# Designing a minibinder for a bacterial NUDIX hydrolase

A phenylalanine, side by side with a tryptophan near the N-terminus, marks this site on a bacterial NUDIX hydrolase. The site also includes a serine- and glycine-rich loop and a glutamate cluster.

Target: MSEVPPWFFRQAGVIPVRARGDDMEVALITSSGGKRWVIPKGVIDPGESARETAARETLEEAGVSGRLSPEPIGRYSYRKWGGTCEVDVFLLLVDDELATWMESGIRERRWLSPEAAARLVREPALKQLIAETRLDSV

Starting 91-residue binder: DEEIREEIFELVRELGELIIEEFKDDPEIVKRIRHYQSLVKSQDYNTLRFLRKVFRNLLDMLDEQIGDSPDSISDDIEDVIDRLLEIALKQ

Computed backbone of the complex, before any changes:
Amino acid sequence: MSEVPPWFFRQAGVIPVRARGDDMEVALITSSGGKRWVIPKGVIDPGESARETAARETLEEAGVSGRLSPEPIGRYSYRKWGGTCEVDVFLLLVDDELATWMESGIRERRWLSPEAAARLVREPALKQLIAETRLDSV
Amino acid sequence: DEEIREEIFELVRELGELIIEEFKDDPEIVKRIRHYQSLVKSQDYNTLRFLRKVFRNLLDMLDEQIGDSPDSISDDIEDVIDRLLEIALKQ
Repeated sequence: MSEVPPWFFRQAGVIPVRARGDDMEVALITSSGGKRWVIPKGVIDPGESARETAARETLEEAGVSGRLSPEPIGRYSYRKWGGTCEVDVFLLLVDDELATWMESGIRERRWLSPEAAARLVREPALKQLIAETRLDSV
Repeated sequence: DEEIREEIFELVRELGELIIEEFKDDPEIVKRIRHYQSLVKSQDYNTLRFLRKVFRNLLDMLDEQIGDSPDSISDDIEDVIDRLLEIALKQ
């Protein structure tokens, strides 16, 4: 067993949202192995803020950018490699969506109702964050 | 430093090849690993930050393949993971 540095378990992620009439949609992406639906997220590297990480990872993994909430809207955790990852979650009102992006060769991106997205993600706290998301929260 | 970046690059490359050898019958895993290998070879994406990201993504792929049984990975894969954790993640 290896000791993983504490900062390896600190992460930031994004619920990307867009308006569709009176409703809204959220984007999910496939995981690195292609078997799960997740939000864009990544490890907060030394010297980078959670907000900066969230924006960068979302562009790299999901190919979207826009107006990011000034503070996290919530947090969820998941188990990985014998530890617990903590994810600060920001809300992104998407202004731009790229047809091709850094990871588009290995990731799918799908726009879904909040209810459908909440069913697809695994973590209960993340399901709640998605289900409670509103456009006026940005 | 440049020397640390090069060492992490070589370990990430080796980890990718070991995962491909272990899971070569899964063309989606091979495709994904080859994609990241291509990215890290470019000047734009061969930074220490991005090498750490690729390492994390390789671990995520392994976790998805082995599920709740991380002790089932080969000794060679575990050794490279331990080397990467010692060098890349202790900074």

All structures and binding effects here are computed rather than measured. Each step alters the template, the best design so far. Residues are the binder's unless called the target's.

## Step 1

Problem: What does R32->Q + L62->F + I73->F do, spanning helix 2, helix 3 and a loop?

Solution: The variant is predicted to bind more weakly. Q32 keeps arginine's hydrogen bond to the target's S32 backbone but loses target G33. Neither phenylalanine steadily touches the target, so effects within the binder may contribute.

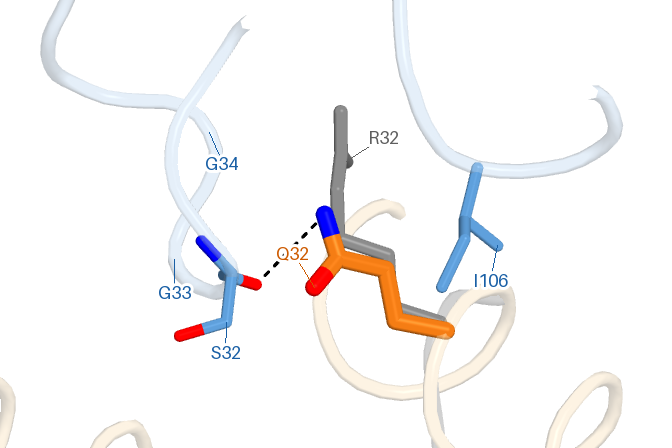
R32->Q beside target S32, G33 and I106, with the old side chain gray, the new orange and the target blue. Here and below, any dashes link polar atoms that lie close in one sampled model; a bond that most other predictions lack is treated as absent in the text.

## Step 2

Problem: How does E64->A + Q65->R, in helix 3, fare?

Solution: It is computed to be strongly unfavorable, and its placement on the target is uncertain. Alanine cannot reproduce E64's hydrogen bonds to target S31 and the target's K35 backbone, and R65 might repel that lysine.

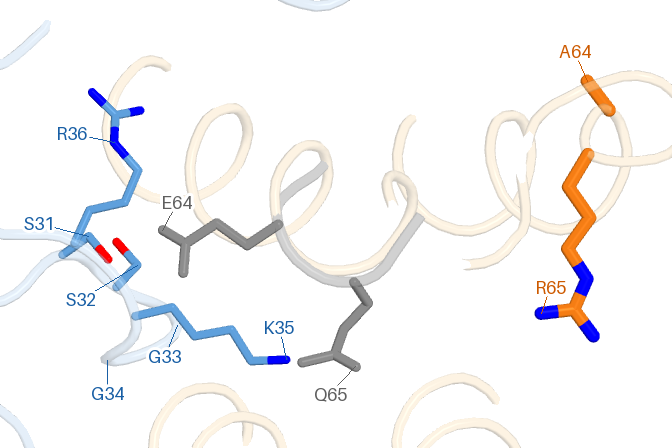
E64->A + Q65->R, overlaid on the template's pose, beside target residues S31 to R36.

## Step 3

Problem: What follows from N57->F + E64->D, also in helix 3?

Solution: Predicted binding hardly changes, and the template stays. F57 rests against target S32 without asparagine's hydrogen bond. The shorter D64 leaves that loop for a possibly compensating salt bridge with target K80.

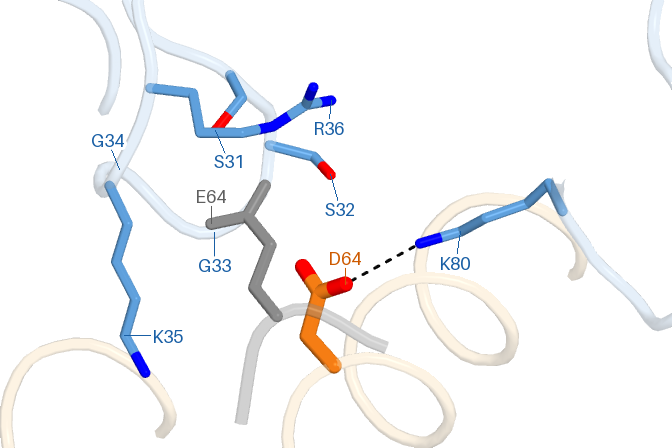
E64->D near target S31, K35 and K80.

## Step 4

Problem: What happens with D60->E + E78->K, in helices 3 and 4?

Solution: This design is predicted to bind more tightly and becomes the template. E60 keeps the salt bridge to target K80 and adds hydrogen bonds to target S32. Position 78 only loses a marginal contact with target M1, so glutamate's longer reach is the likelier cause, though untested alone.

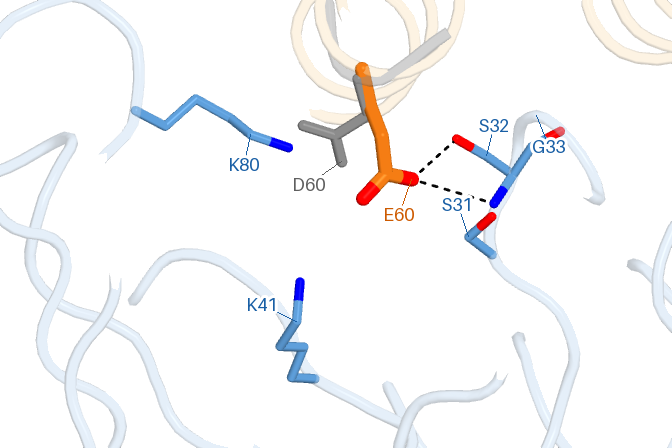
D60->E near target S32 and K80.

## Step 5

Problem: How does helix 3 take R56->Y + N57->F?

Solution: The pair is computed to be roughly neutral and is set aside. Like arginine, Y56 lies against target F8 and V43, and it also hydrogen-bonds to target D45. F57 trades a hydrogen bond with target S32 for contact with target I106.

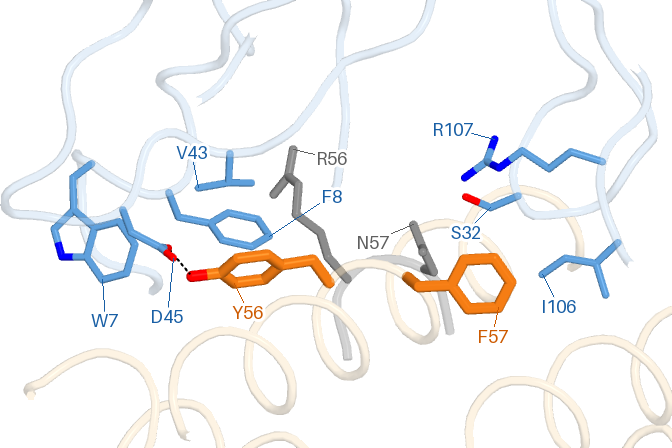
R56->Y + N57->F among target F8, S32, V43, D45 and I106.

## Step 6

Problem: What does R32->M + K53->Y + R56->V do in helices 2 and 3?

Solution: Predicted affinity stays level, and the template stands. M32 loses the hydrogen bond to target S32. Y53 replaces lysine's salt bridges with hydrogen bonds to target E61 and E103, while V56 meets target F8 and W81. Gains may offset losses.

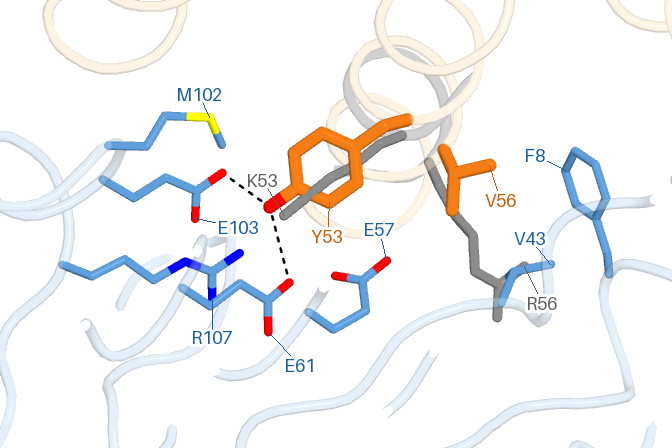
K53->Y + R56->V with target F8, V43, E61 and E103.

## Step 7

Problem: How does R32->Y + L85->S + L89->I fare, in helices 2 and 4?

Solution: Weaker binding is predicted. Y32 and S85 find new hydrogen bonds to the target's backbone, but I89 gives up leucine's hold on target P5, W7 and F8. That lost hydrophobic packing may outweigh the polar gains.

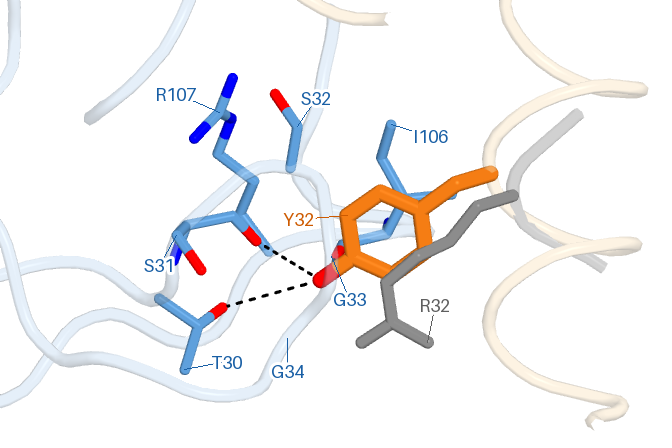
R32->Y beside target S31, S32 and I106.

## Step 8

Problem: What comes of K31->R + R32->E + R49->S, in helices 2 and 3?

Solution: The design is predicted to bind much more weakly. R31 and E32 both hydrogen-bond to the target's backbone, but S49 forfeits arginine's salt bridges to target E57 and E60. Shedding positive charge probably suits this acidic surface poorly.

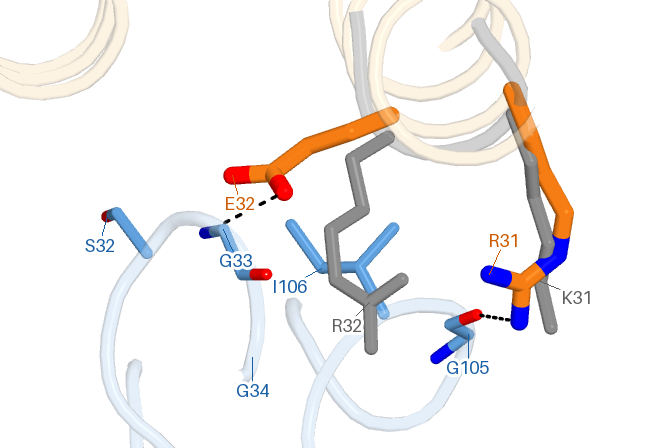
K31->R + R32->E near target G33, G105 and I106.

## Step 9

Problem: What does the charge-preserving K53->R + R56->K + E64->D do in helix 3?

Solution: It is computed to be highly unfavorable. R53 keeps lysine's salt bridges but approaches the target's positive R56 and R107. K56 loses target F8, and D64 loses target G33. Repulsion and poorer packing may both contribute.

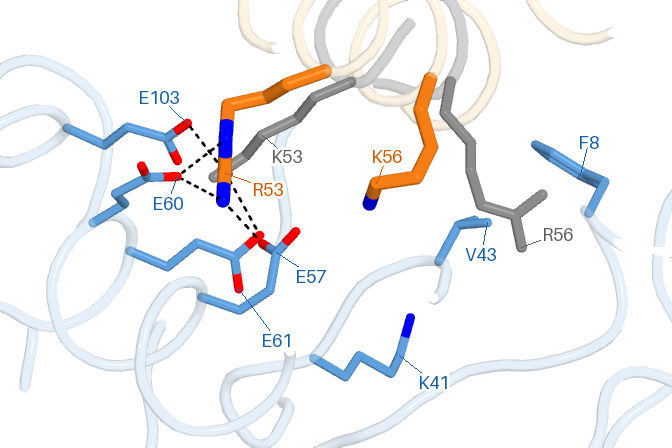
K53->R + R56->K with target F8, V43, E57, E60, E61 and E103.

## Step 10

Problem: What about E2->K + R56->I + L84->I, in helices 1, 3 and 4?

Solution: Modelled binding is about the same, so the template remains. I56 covers target F8 and V43 and reaches target W81, suggesting that hydrocarbon can replace arginine here. Positions 2 and 84 make no lasting target contact.

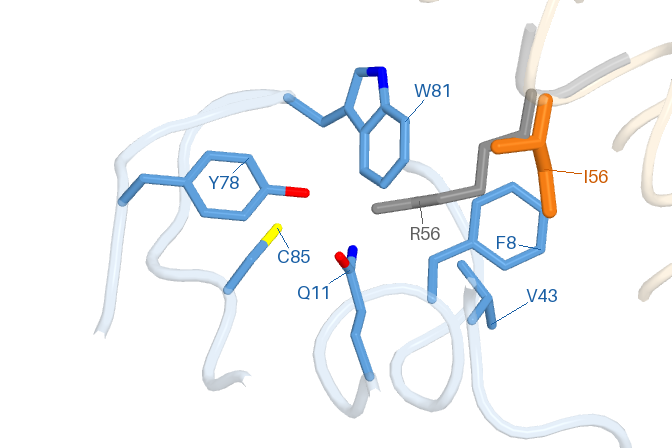
R56->I against target F8, V43 and W81.

## Step 11

Problem: How does helix 3 respond to R49->W + M61->T?

Solution: Far weaker binding is predicted. W49 touches target D45 instead of pairing with target E57 and E60, a plausible cost. T61 swaps packing on target S32 for a hydrogen bond to its backbone, and Y36 loses target E103.

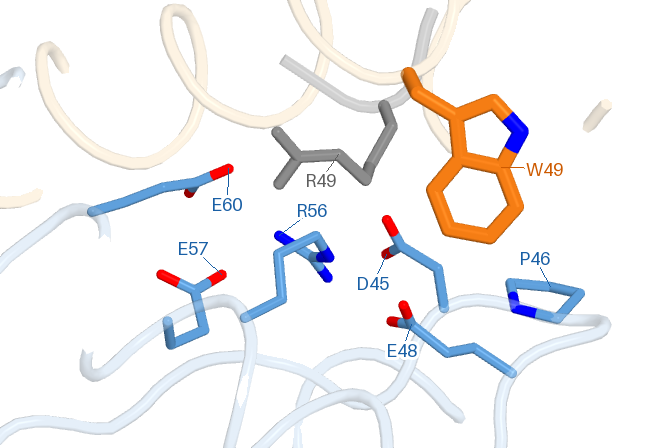
R49->W near target D45, E57 and E60.

## Step 12

Problem: What results from D26->K + R49->F + E64->I, in a loop and helix 3?

Solution: These substitutions are computed to be very unfavorable. F49 shifts to target D45 and E48, I64 cannot hydrogen-bond to target S31, and K26 finds no steady partner. Losing R49's salt bridges is again a likely contributor.

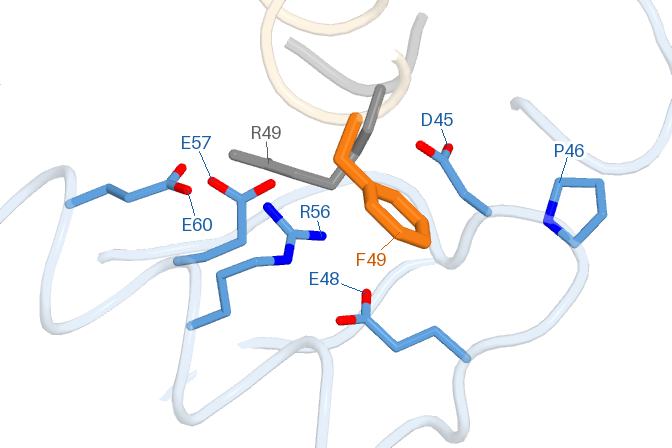
R49->F near target D45, E48, E57 and E60.

## Step 13

Problem: How does R32->M + Q65->E fare, in helices 2 and 3?

Solution: The variant is predicted to bind more weakly. E65 turns a glancing contact with target K35 into a salt bridge, but M32 loses the hydrogen bond to target S32. Step 6 tolerates M32 in other company, so the cause remains unclear.

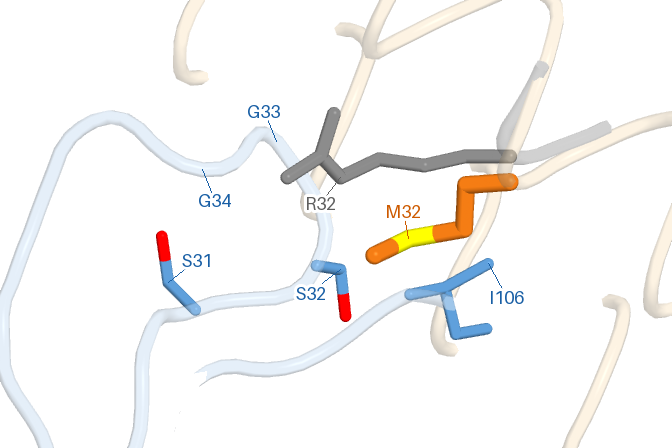
R32->M beside target S32, G33 and I106.

## Step 14

Problem: What does I81->L + L89->F do in helix 4?

Solution: The pair is computed to be unfavorable. L81 still touches target M1, whereas F89 keeps target W7 and F8 but loses target P5 and a backbone hydrogen bond. As in step 7, leucine's shape seems to fit better.

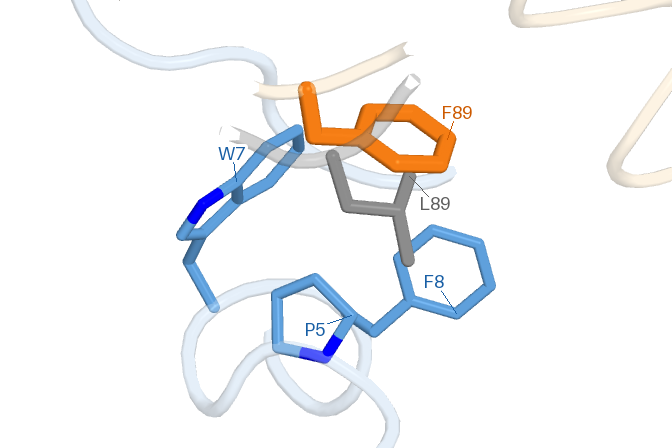
L89->F against target P5, W7 and F8.

## Step 15

Problem: What follows from R32->K + L39->I + A88->L, in helices 2 and 4?

Solution: Tighter binding is predicted, making this the template. L88 reaches target F8, which alanine does not. K32 preserves the hydrogen bond to target S32, while I39 largely withdraws from target M102. Covering more of the aromatic ring may explain the gain, though no substitution is isolated.

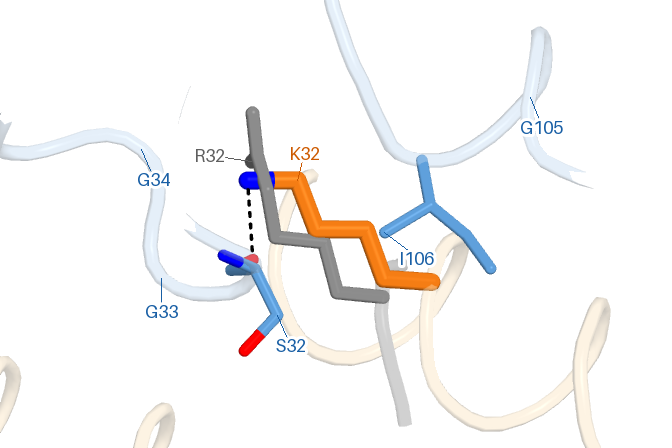
R32->K beside target S32 and I106.

## Step 16

Problem: What happens with K32->V + K53->Y, in helices 2 and 3?

Solution: This design is predicted to bind far more weakly. V32 cannot hydrogen-bond to target S32, and Y53 surrenders salt bridges to target E57, E60, E61 and E103. Unlike in step 6, tyrosine makes no hydrogen bond to target E61, so its cost may depend on context.

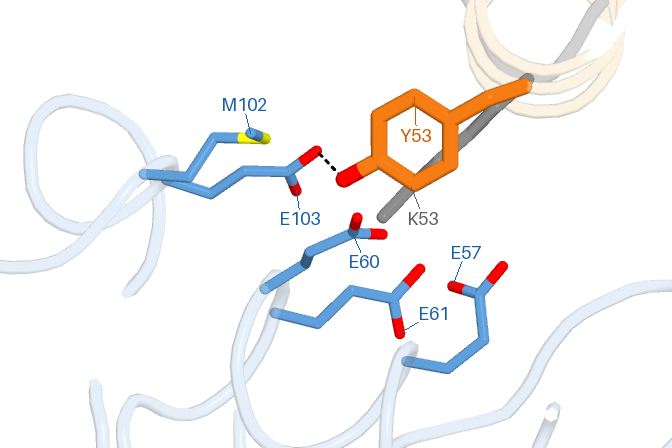
K53->Y facing target E57, E60, E61 and E103.

## Step 17

Problem: How does H35->V + R52->K fare, in helices 2 and 3?

Solution: Computed binding is essentially unchanged, and the template holds. V35 loses histidine's hydrogen bond to target M102 but still touches target G105 and I106. K52, like arginine, lies against target W7 and pairs with target D45.

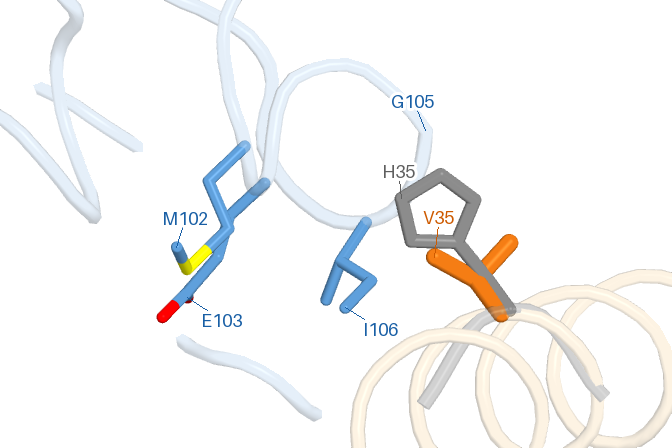
H35->V near target M102, G105 and I106.

## The resulting design

The best design comes from step 15, carries R32->K + L39->I + D60->E + E78->K + A88->L, and is predicted to bind far more tightly than the start.

Final sequence: DEEIREEIFELVRELGELIIEEFKDDPEIVKKIRHYQSIVKSQDYNTLRFLRKVFRNLLEMLDEQIGDSPDSISDDIKDVIDRLLEILLKQ

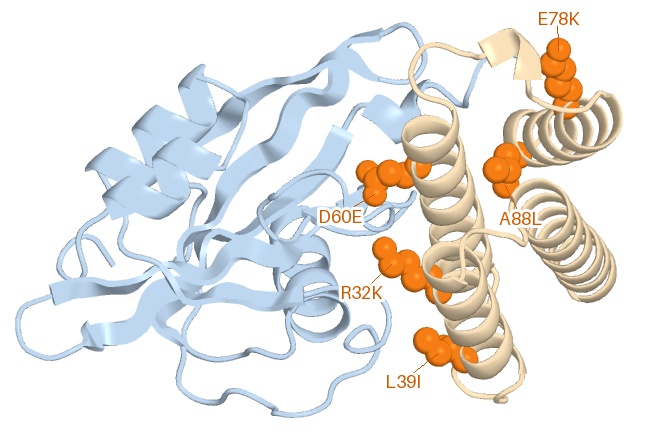
The final complex, with the target pale blue, the binder pale orange and substituted side chains as orange spheres.

## What this target wants

The predictions favor positive side chains, R49 and K53, facing the target's glutamates. Along the target's S31 to K35 loop, they favor long hydrogen-bonding residues: lysine or arginine at 32, and glutamate at 60 and 64. Around target F8 they favor leucines at 88 and 89, while position 56 accepts arginine, tyrosine, valine or isoleucine, all of which keep contact with that ring.

Because every step combines substitutions, these preferences are inferences. The predictions argue against uncharged residues at 49, nonpolar residues at 64 and reshaping L89. Replacing K53, or removing the hydrogen bond from position 32, looks risky, although one combination tolerates both.